# Fitting a minibinder to the strands and loops of an aldo/keto reductase

A greasy patch on a protein poses a problem of shape as well as chemistry. Nonpolar side chains must cover it without crowding or leaving gaps, while the polar groups around its rim need either water or a partner. The patch here belonged to an aldo/keto reductase from Lachnospiraceae, and the binder was a 73-residue minibinder. All the structures and binding effects below came from computation, not experiment.

Target sequence, possibly one domain of the enzyme: MGMSNMTITKLEQILPLCRIRPTVLEVEMNPTFQQPKLFEYCKAHDILPIAFSPMGSPCRPERDTEEGDVVTFELPELVEIAKSHHCHPALICMKWAVQRGHVPIPFSIYENEYIGNLKTVTEDFLTDEEMEALRKADKNARLIKGKVFLWEGAKDWRDIWDRED

Starting binder: GFNFPSYGKSQLAIVAYAMFYVLARRYGDDKFTPEELEELVEELTDKADSDEEAYRLFLKIVELLREFIRENQ

Predicted complex (target, then binder):
């Protein structure tokens, strides 16, 4: 069983009711929105995070775009790591996800062009120091806000996510 | 919950590679070598005549992975 757009609060309400435990959870995760509490919760409950927007979704719907939004490919740590490996930052985003322990899903086929060789996704070339630098660089910056799912009584899109800021 | 029907064969191949690798690392199972993983990915993508059929083959792999996770909990 897989689930989408979940928070820890929603998970804690659902899991006790399930006869068949969910094995996957589809959520936004990328170097600028890492969701470390949700990630560790999933690890502790044998749930595999499947991350959409692994590269920060520069092509996301306009309704989910706000002034001041973080641009994932501008993250200094990501840019520097990509330069040191002579590759596009998109590959670093993919490698970070895999080495960290969650599964990235690229949104479009042109993002695959940046990745290049499929086998490089499964090679551990990011060092522990690079992984730690990326871990510390988290901005907690949700980019896929889900405004299309707003309900009566919600204050803004953050209510969709139980205010996990 | 997956939105995989919108993905083409190459995207599904990337996801399949990543899922096998992450699961092997997380649960300590080294059953798949890179060559076996490549064969599974090629079988998935090359047998499909359409993105719809590729998606159906991908769902079979996801189901097998779910059984693997359950057996190693």
């Amino acid at each position: 069983m897989g689930m989408s757009n979940m928070t820890i609060t929603k998970l804690e309400q659902i899991l006790p009711l399930c006869r068949i435990r969910p094995t996957v959870l589809e959520v936004e995760m990328n170097p600028t929105f890492q969701q470390p509490k949700l990630f560790e919760y999933c690890k502790a409950h044998d749930i595999l995070p499947i991350a959409f927007s692994p590269m920060g979704s520069p092509c996301r719907p306009e309704r989910d775009t706000e002034e001041g939004d973080v641009v994932t490919f501008e993250l200094p740590e990501l840019v520097e790591i990509a330069k040191s490996h002579h590759c596009h930052p998109a590959l670093i985003c993919m490698k970070w996800a895999v080495q960290r322990g969650h599964v990235p899903i690229p949104f479009s086929i042109y993002e695959n062009e940046y990745i290049g060789n499929l086998k490089t996704v499964t090679e551990d070339f990011l060092t522990d120091e690079e992984m730690e630098a990326l871990r510390k660089a988290d901005k907690n910056a949700r980019l896929i806000k889900g405004k299309v799912f707003l309900w009566e009584g919600a204050k803004d899109w953050r209510d969709i996510w139980d205010r996990e800021d | 919950g997956f939105n995989f029907p919108s993905y083409g064969k190459s995207q599904l191949a990337i996801v399949a590679y990543a899922m096998f690798y992450v699961l092997a690392r997380r649960y300590g199972d080294d059953k798949f070598t890179p060559e076996e993983l490549e064969e599974l990915v090629e079988e998935l993508t090359d047998k499909a005549d359409s993105d719809e059929e590729a998606y159906r083959l991908f769902l079979k792999i996801v189901e097998l992975l779910r059984e693997f996770i359950r057996e190693n909990q």

The binder's opening loop and first helix lay across the target's strand residues Leu48, Ile50, Val103 and Ile105, while its third helix reached the target's Thr23. Each step made one swap in the template, meaning the best design up to that point.

## Step 1: Y21I

Y21I replaced a tyrosine in the binder's first helix that rested on the target's Val98 and Thr122 and hydrogen-bonded to its Asp124. The swap was predicted to improve binding by a large margin, and the variant became the template.

Isoleucine only grazed Val98 and Thr122, but the binder's Phe2, Gln11 and Arg26 gained packing contacts. Removing the bulky ring may have let the helix settle, outweighing the lost hydrogen bond.

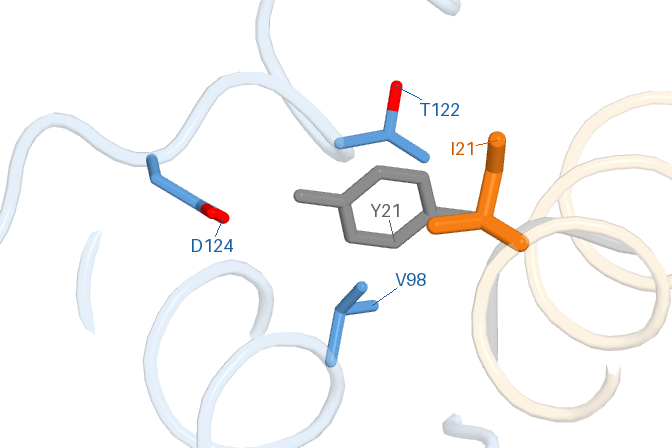
Y21I, with the old side chain in gray, the new one in orange and the target's Val98, Thr122 and Asp124 in blue. Dashes in these pictures mark polar contacts in a single prediction; some don't hold up in repeat predictions, and the text doesn't count them.

## Step 2: R70T

Arg70, in the binder's third helix, lay against the target's Thr23. With R70T under evaluation, the result was predicted to be a looser binder than the template.

Threonine made no lasting contact, and the binder's Arg66 and Gln73 lost hydrogen bonds. Arginine's long stem seemed to hold this end of the binder against the target.

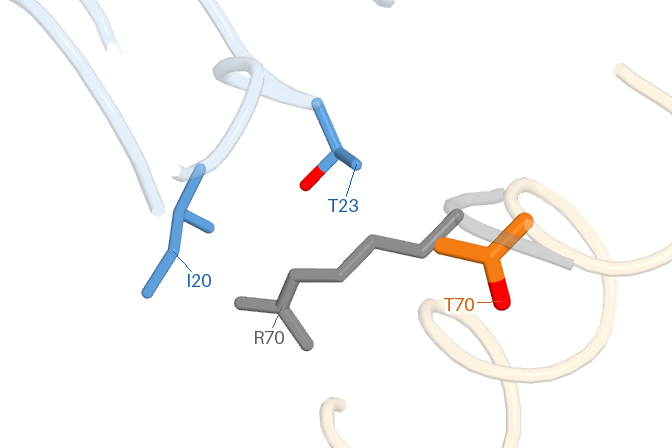
R70T beside the target's Ile20 and Thr23.

## Step 3: Y27R

Tyr27, in the binder's first helix, both packed against and hydrogen-bonded to the target's Asp46. With Y27R engineered in, the target was expected to find the binder a much looser partner.

Despite its complementary charge, arginine found no stable contact, and the binder's third helix lost contacts with the target's Thr23. A rigid ring probably positioned a hydrogen-bond donor better than a flexible chain could.

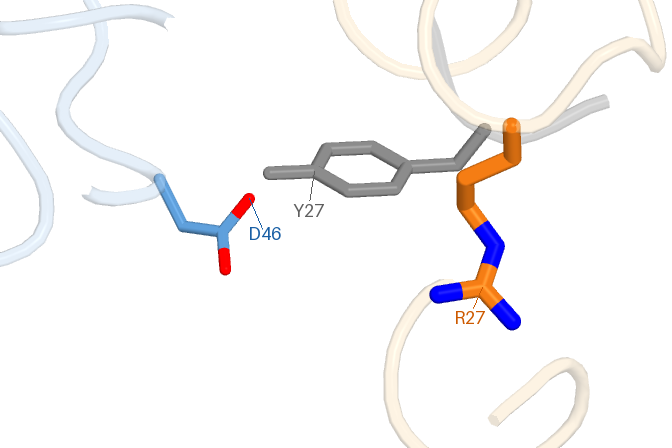
Y27R beside the target's Asp46.

## Step 4: M19V

Met19, midway along the binder's first helix, spanned the target's Leu48, Ile50 and Val103. Applied to the template, M19V strongly disfavored binding in the model.

The variant could not be placed reliably, leaving no contacts to interpret. Valine was plausibly too short to cover this patch, and it also suits helices less well than methionine.

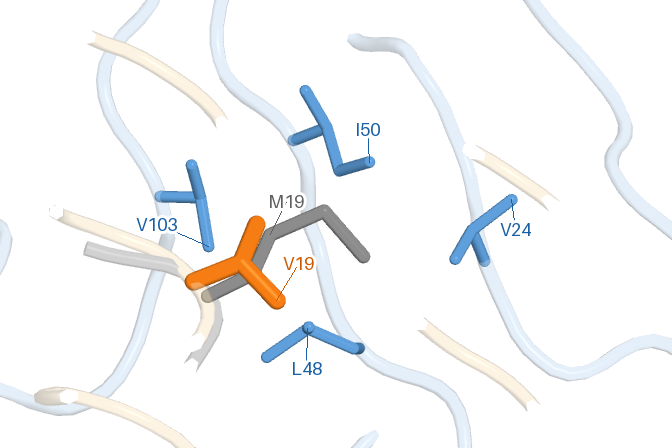
M19V with the target's Val24, Leu48, Ile50 and Val103.

## Step 5: R70A

R70A cut the binder's Arg70, which leaned on the target's Thr23, back to a methyl group. The variant's affinity was estimated to be lower than the template's.

Alanine held no contact, and the binder's neighboring Ile69 also left Thr23. Since alanine favors helices, the likely fault it shared with threonine was a lack of reach.

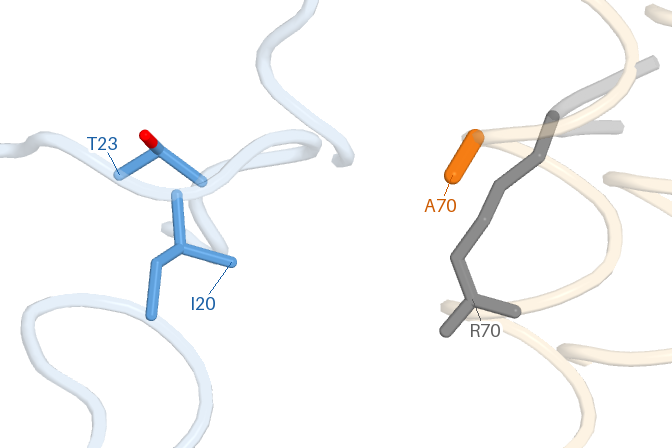
R70A near the target's Ile20 and Thr23.

## Step 6: Y7L

Y7L changed a tyrosine in the binder's opening loop that sat against the target's Ile105. Predicted binding rose, and the swap joined Y21I in the template.

Leucine packed against the target's Phe107 instead, although the binder's Phe2 and Ile14 each gave up a contact. Its length and branched tip may have fitted this nonpolar corner better than a flat ring.

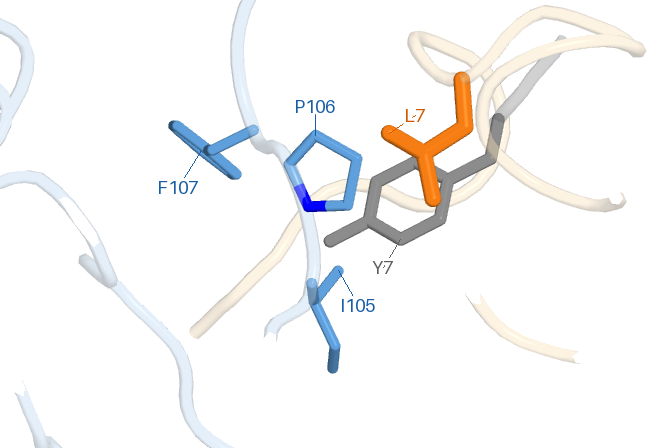
Y7L with the target's Ile105, Pro106 and Phe107.

## Step 7: N3V

Asn3, also in the binder's opening loop, only brushed the target's Phe107. N3V was predicted to make no real difference to binding, and it was not kept.

Valine skimmed the target's Glu26, Ile105 and Phe107, apparently burying too little surface for its greasiness to count.

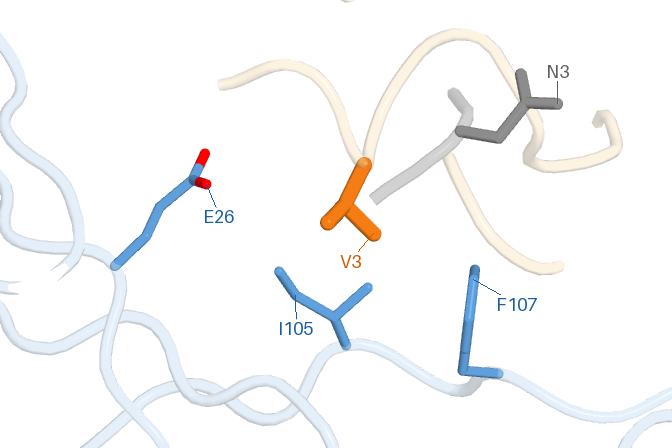
N3V with the target's Glu26, Ile105 and Phe107, the old binder overlaid on the new pose.

## Step 8: N3H

Next evaluated was N3H, at the same binder asparagine on the fringe of the target's Phe107. The result was modelled as about as tight a binder as the template, which stayed in place.

Histidine made only glancing contact with the target's Glu26. Similar results for an amide, a branched hydrocarbon and a ring suggested a largely exposed position.

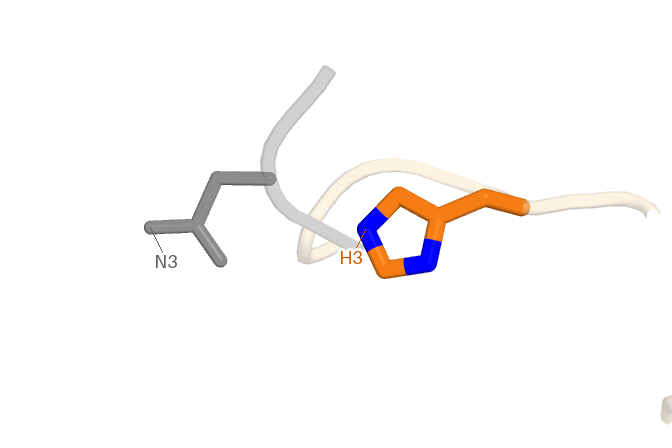
N3H, with the old binder overlaid on the new pose and no target residue near enough to draw.

## Step 9: N72D

Asn72, late in the binder's third helix, lightly touched the target's Asp46. Given N72D, the target was predicted to find the binder a looser partner.

Aspartate kept no contact, Arg70 of the binder left the target's Thr23, and contacts shuffled along the first helix. Repulsion between the new carboxylate and Asp46 was a plausible cause.

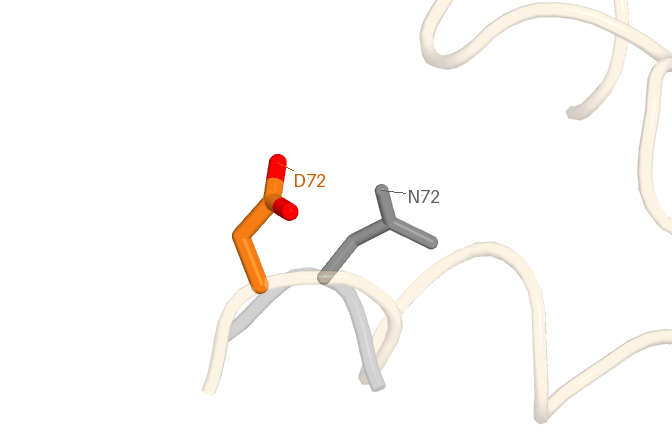
N72D, with no target residue near enough to draw.

## Step 10: V15F

Val15, in the binder's first helix, rested on the target's Ile105. Applied to the template, V15F was computed to disfavor binding heavily.

Phenylalanine reached the target's Ile50 and Val103 as well as Ile105, but the binder shifted. Its Met19 lost the target's Leu48 and Ile50, and its Val22 lost Leu48. The ring seemed to act as a wedge, gaining contacts at its neighbors' expense.

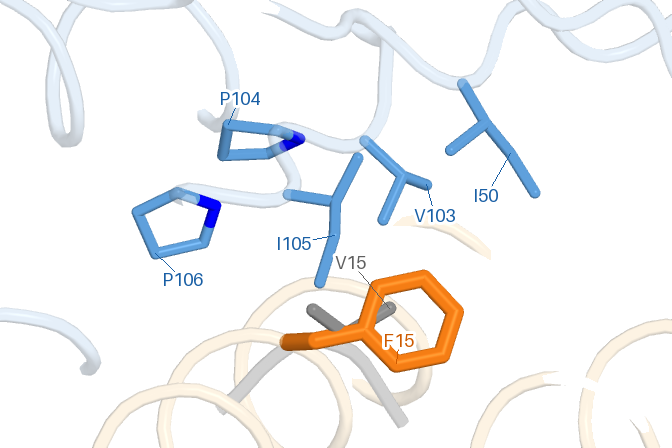
V15F with the target's Ile50, Val103, Pro104, Ile105 and Pro106.

## Step 11: L7F

L7F put a ring in place of the binder's Leu7, which lay against the target's Phe107. The variant's estimated affinity was far below the template's.

The ring still met Phe107, and new contacts formed elsewhere, but the binder's Met19 and Val22 again came off the target's Leu48. Like tyrosine, phenylalanine may have been too bulky here for the helix to seat well.

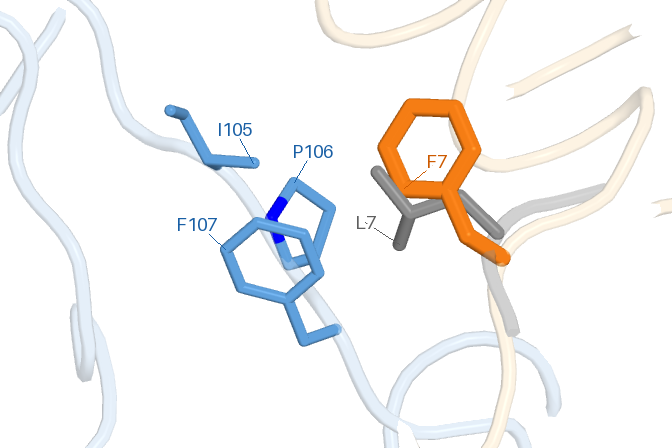
L7F with the target's Ile105, Pro106 and Phe107.

## Step 12: L7V

L7V shortened that same binder leucine, the partner of the target's Phe107, by one carbon. Modelled binding dropped steeply.

Valine lost Phe107 and scarcely reached the target's Pro106, while the binder's Val22, Arg26 and Tyr27 lost packing farther away. The position appeared to need leucine's reach without aromatic bulk.

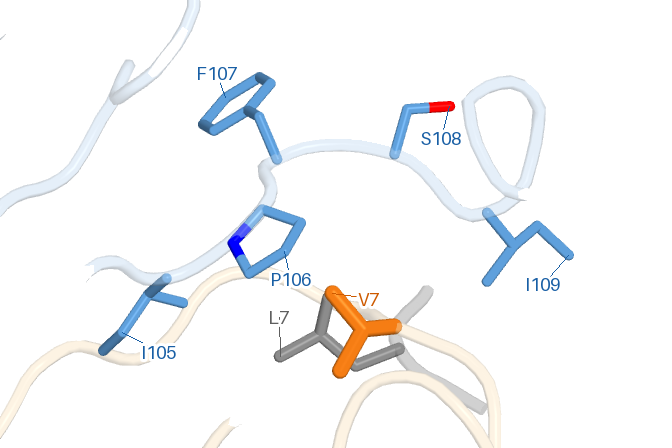
L7V with the target's Ile105, Pro106, Phe107, Ser108 and Ile109.

## Step 13: V15I

V15I added one carbon to the binder's Val15, over the target's Ile105. It was expected to leave binding about where it was, and the template kept valine.

Isoleucine held Ile105 and also touched the target's Pro106. There seemed to be room for a small extension, unlike a ring, but little reward for filling it.

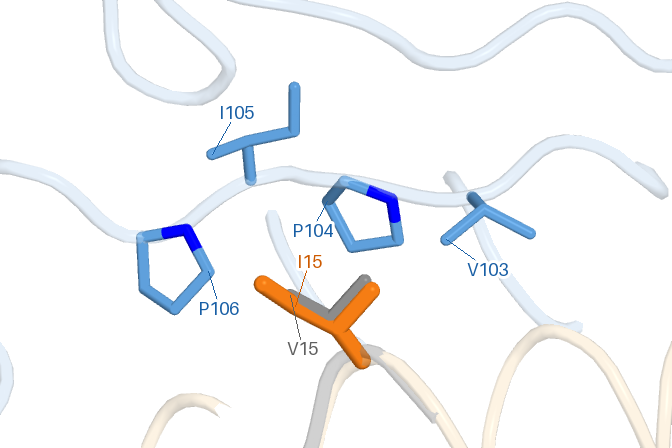
V15I with the target's Val103, Pro104, Ile105 and Pro106.

## Step 14: R66V

Arg66, in the binder's third helix, lay against the target's Thr23 and hydrogen-bonded to it. Evaluating R66V gave a binder predicted to be looser than the template.

Valine kept the packing but could not hydrogen-bond. The binder's distant Ile14 also traded the target's Leu118 and Val121 for Gly116 and Asn117, so the lost bond may not have been the whole cause.

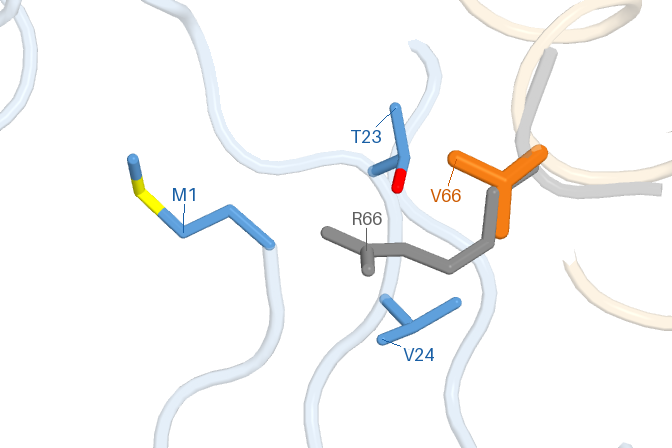
R66V with the target's Met1, Thr23 and Val24.

## Step 15: V22M

Val22, in the binder's first helix, nestled among the target's Leu48, Val98, Gly101 and Val103. With V22M built in, the target was expected to find the binder a far looser partner.

No dependable binding arrangement emerged. Methionine may have overfilled a shallow hollow, though there were no contacts to confirm this.

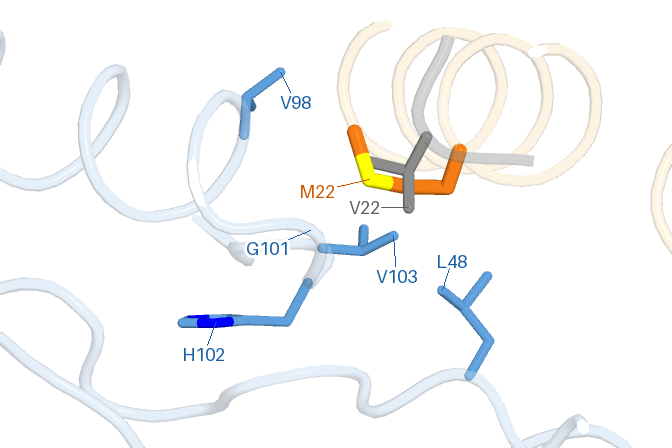
V22M with the target's Leu48, Val98, Gly101, His102 and Val103.

## Step 16: K31P

Lys31, in a loop after the binder's first helix, had no lasting contact with the target. Applied to the template, K31P favored predicted binding and was carried forward.

Proline made no stable contact either. Elsewhere the binder's Phe4, Pro5 and Ala18 gained the target's Ile50, Phe107 and Val121, respectively, while its Ile14 lost contacts. Proline may have stiffened the loop, but the contacts alone did not explain the gain.

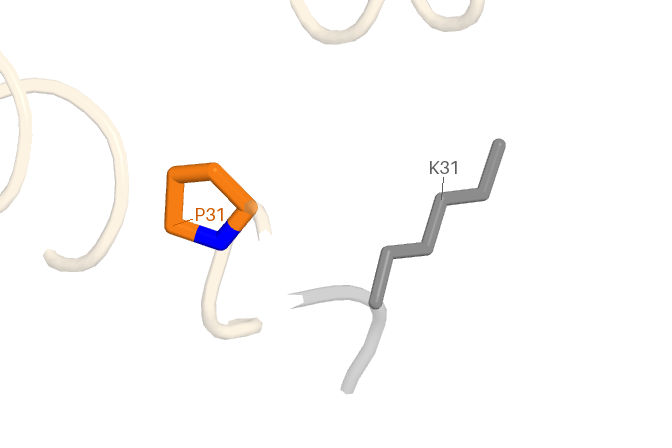
K31P, with the old binder overlaid on the new pose and no target residue near enough to draw.

## Step 17: R25I

Arg25, in the binder's first helix, formed a salt bridge with the target's Asp124. The R25I variant's affinity was estimated to fall below the template's.

Isoleucine found nothing to hold, and the binder's Ala18 and Ile21 slipped off the target's Val121. The charge pair had probably pinned this edge of the helix.

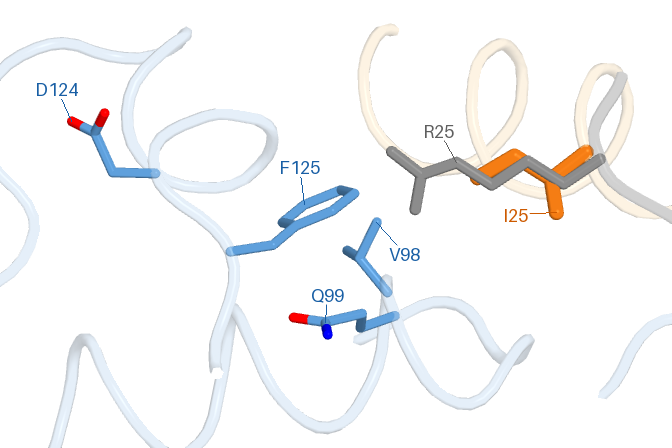
R25I with the target's Val98, Gln99, Asp124 and Phe125.

## Step 18: R66V

R66V was tried again, now in the template carrying Pro31, where the binder's Arg66 still packed against and hydrogen-bonded to the target's Thr23. Predicted binding stayed roughly level, and the template was unchanged.

Valine again kept only the packing, but this time the binder's Ile14 gained the target's Val121 as its Ile21 lost it. The cost of removing the hydrogen bond seemed to depend on the rest of the binder.

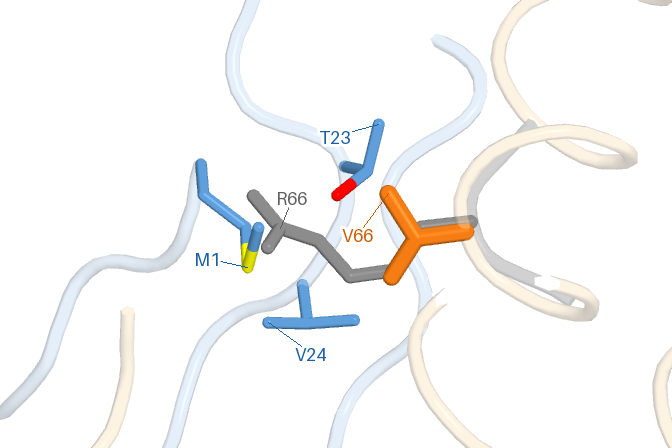
R66V beside the target's Met1, Thr23 and Val24.

## The final design: Y7L/Y21I/K31P

The best design was the template from step 16. It was predicted to bind far better than the starting binder, with a confidently modelled interface.

Final binder: GFNFPSLGKSQLAIVAYAMFIVLARRYGDDPFTPEELEELVEELTDKADSDEEAYRLFLKIVELLREFIRENQ

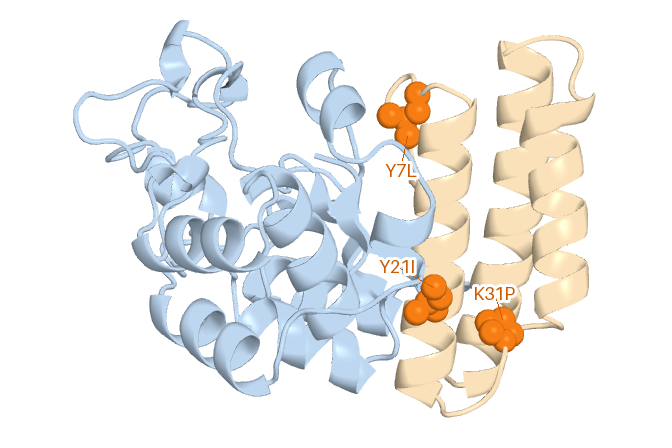
The final complex, with the target in pale blue, the binder in pale orange and the side chains that differ from the start as orange spheres.

## What this target wants from a binder

The predictions favored a nonpolar core of closely matched sizes. On the binder, that meant a long, flexible Met19 across the target's Leu48, Ile50 and Val103, a compact Val22 beside the target's Gly101, and valine or isoleucine at position 15. Leucine suited binder position 7, against the target's Ile105 and Phe107, and isoleucine beat tyrosine at position 21, by the target's Val121 and Thr122.

At the rim, the predictions favored pairing the binder's Tyr27 with the target's Asp46, its Arg25 with Asp124, and its long Arg70 with Thr23. The binder's Arg66 mattered less consistently, position 3 tolerated both swaps, and Pro31 helped from outside the interface.

The choices that lowered predicted binding most were rings at binder positions 7, 15 and 21, methionine at 22, short valines at 7 and 19, and arginine at 27. An acid at position 72, near the target's Asp46, was also disfavored. Extra contacts at one residue were a poor guide, and the predictions tended to favor side chains that left the rest of the first helix seated.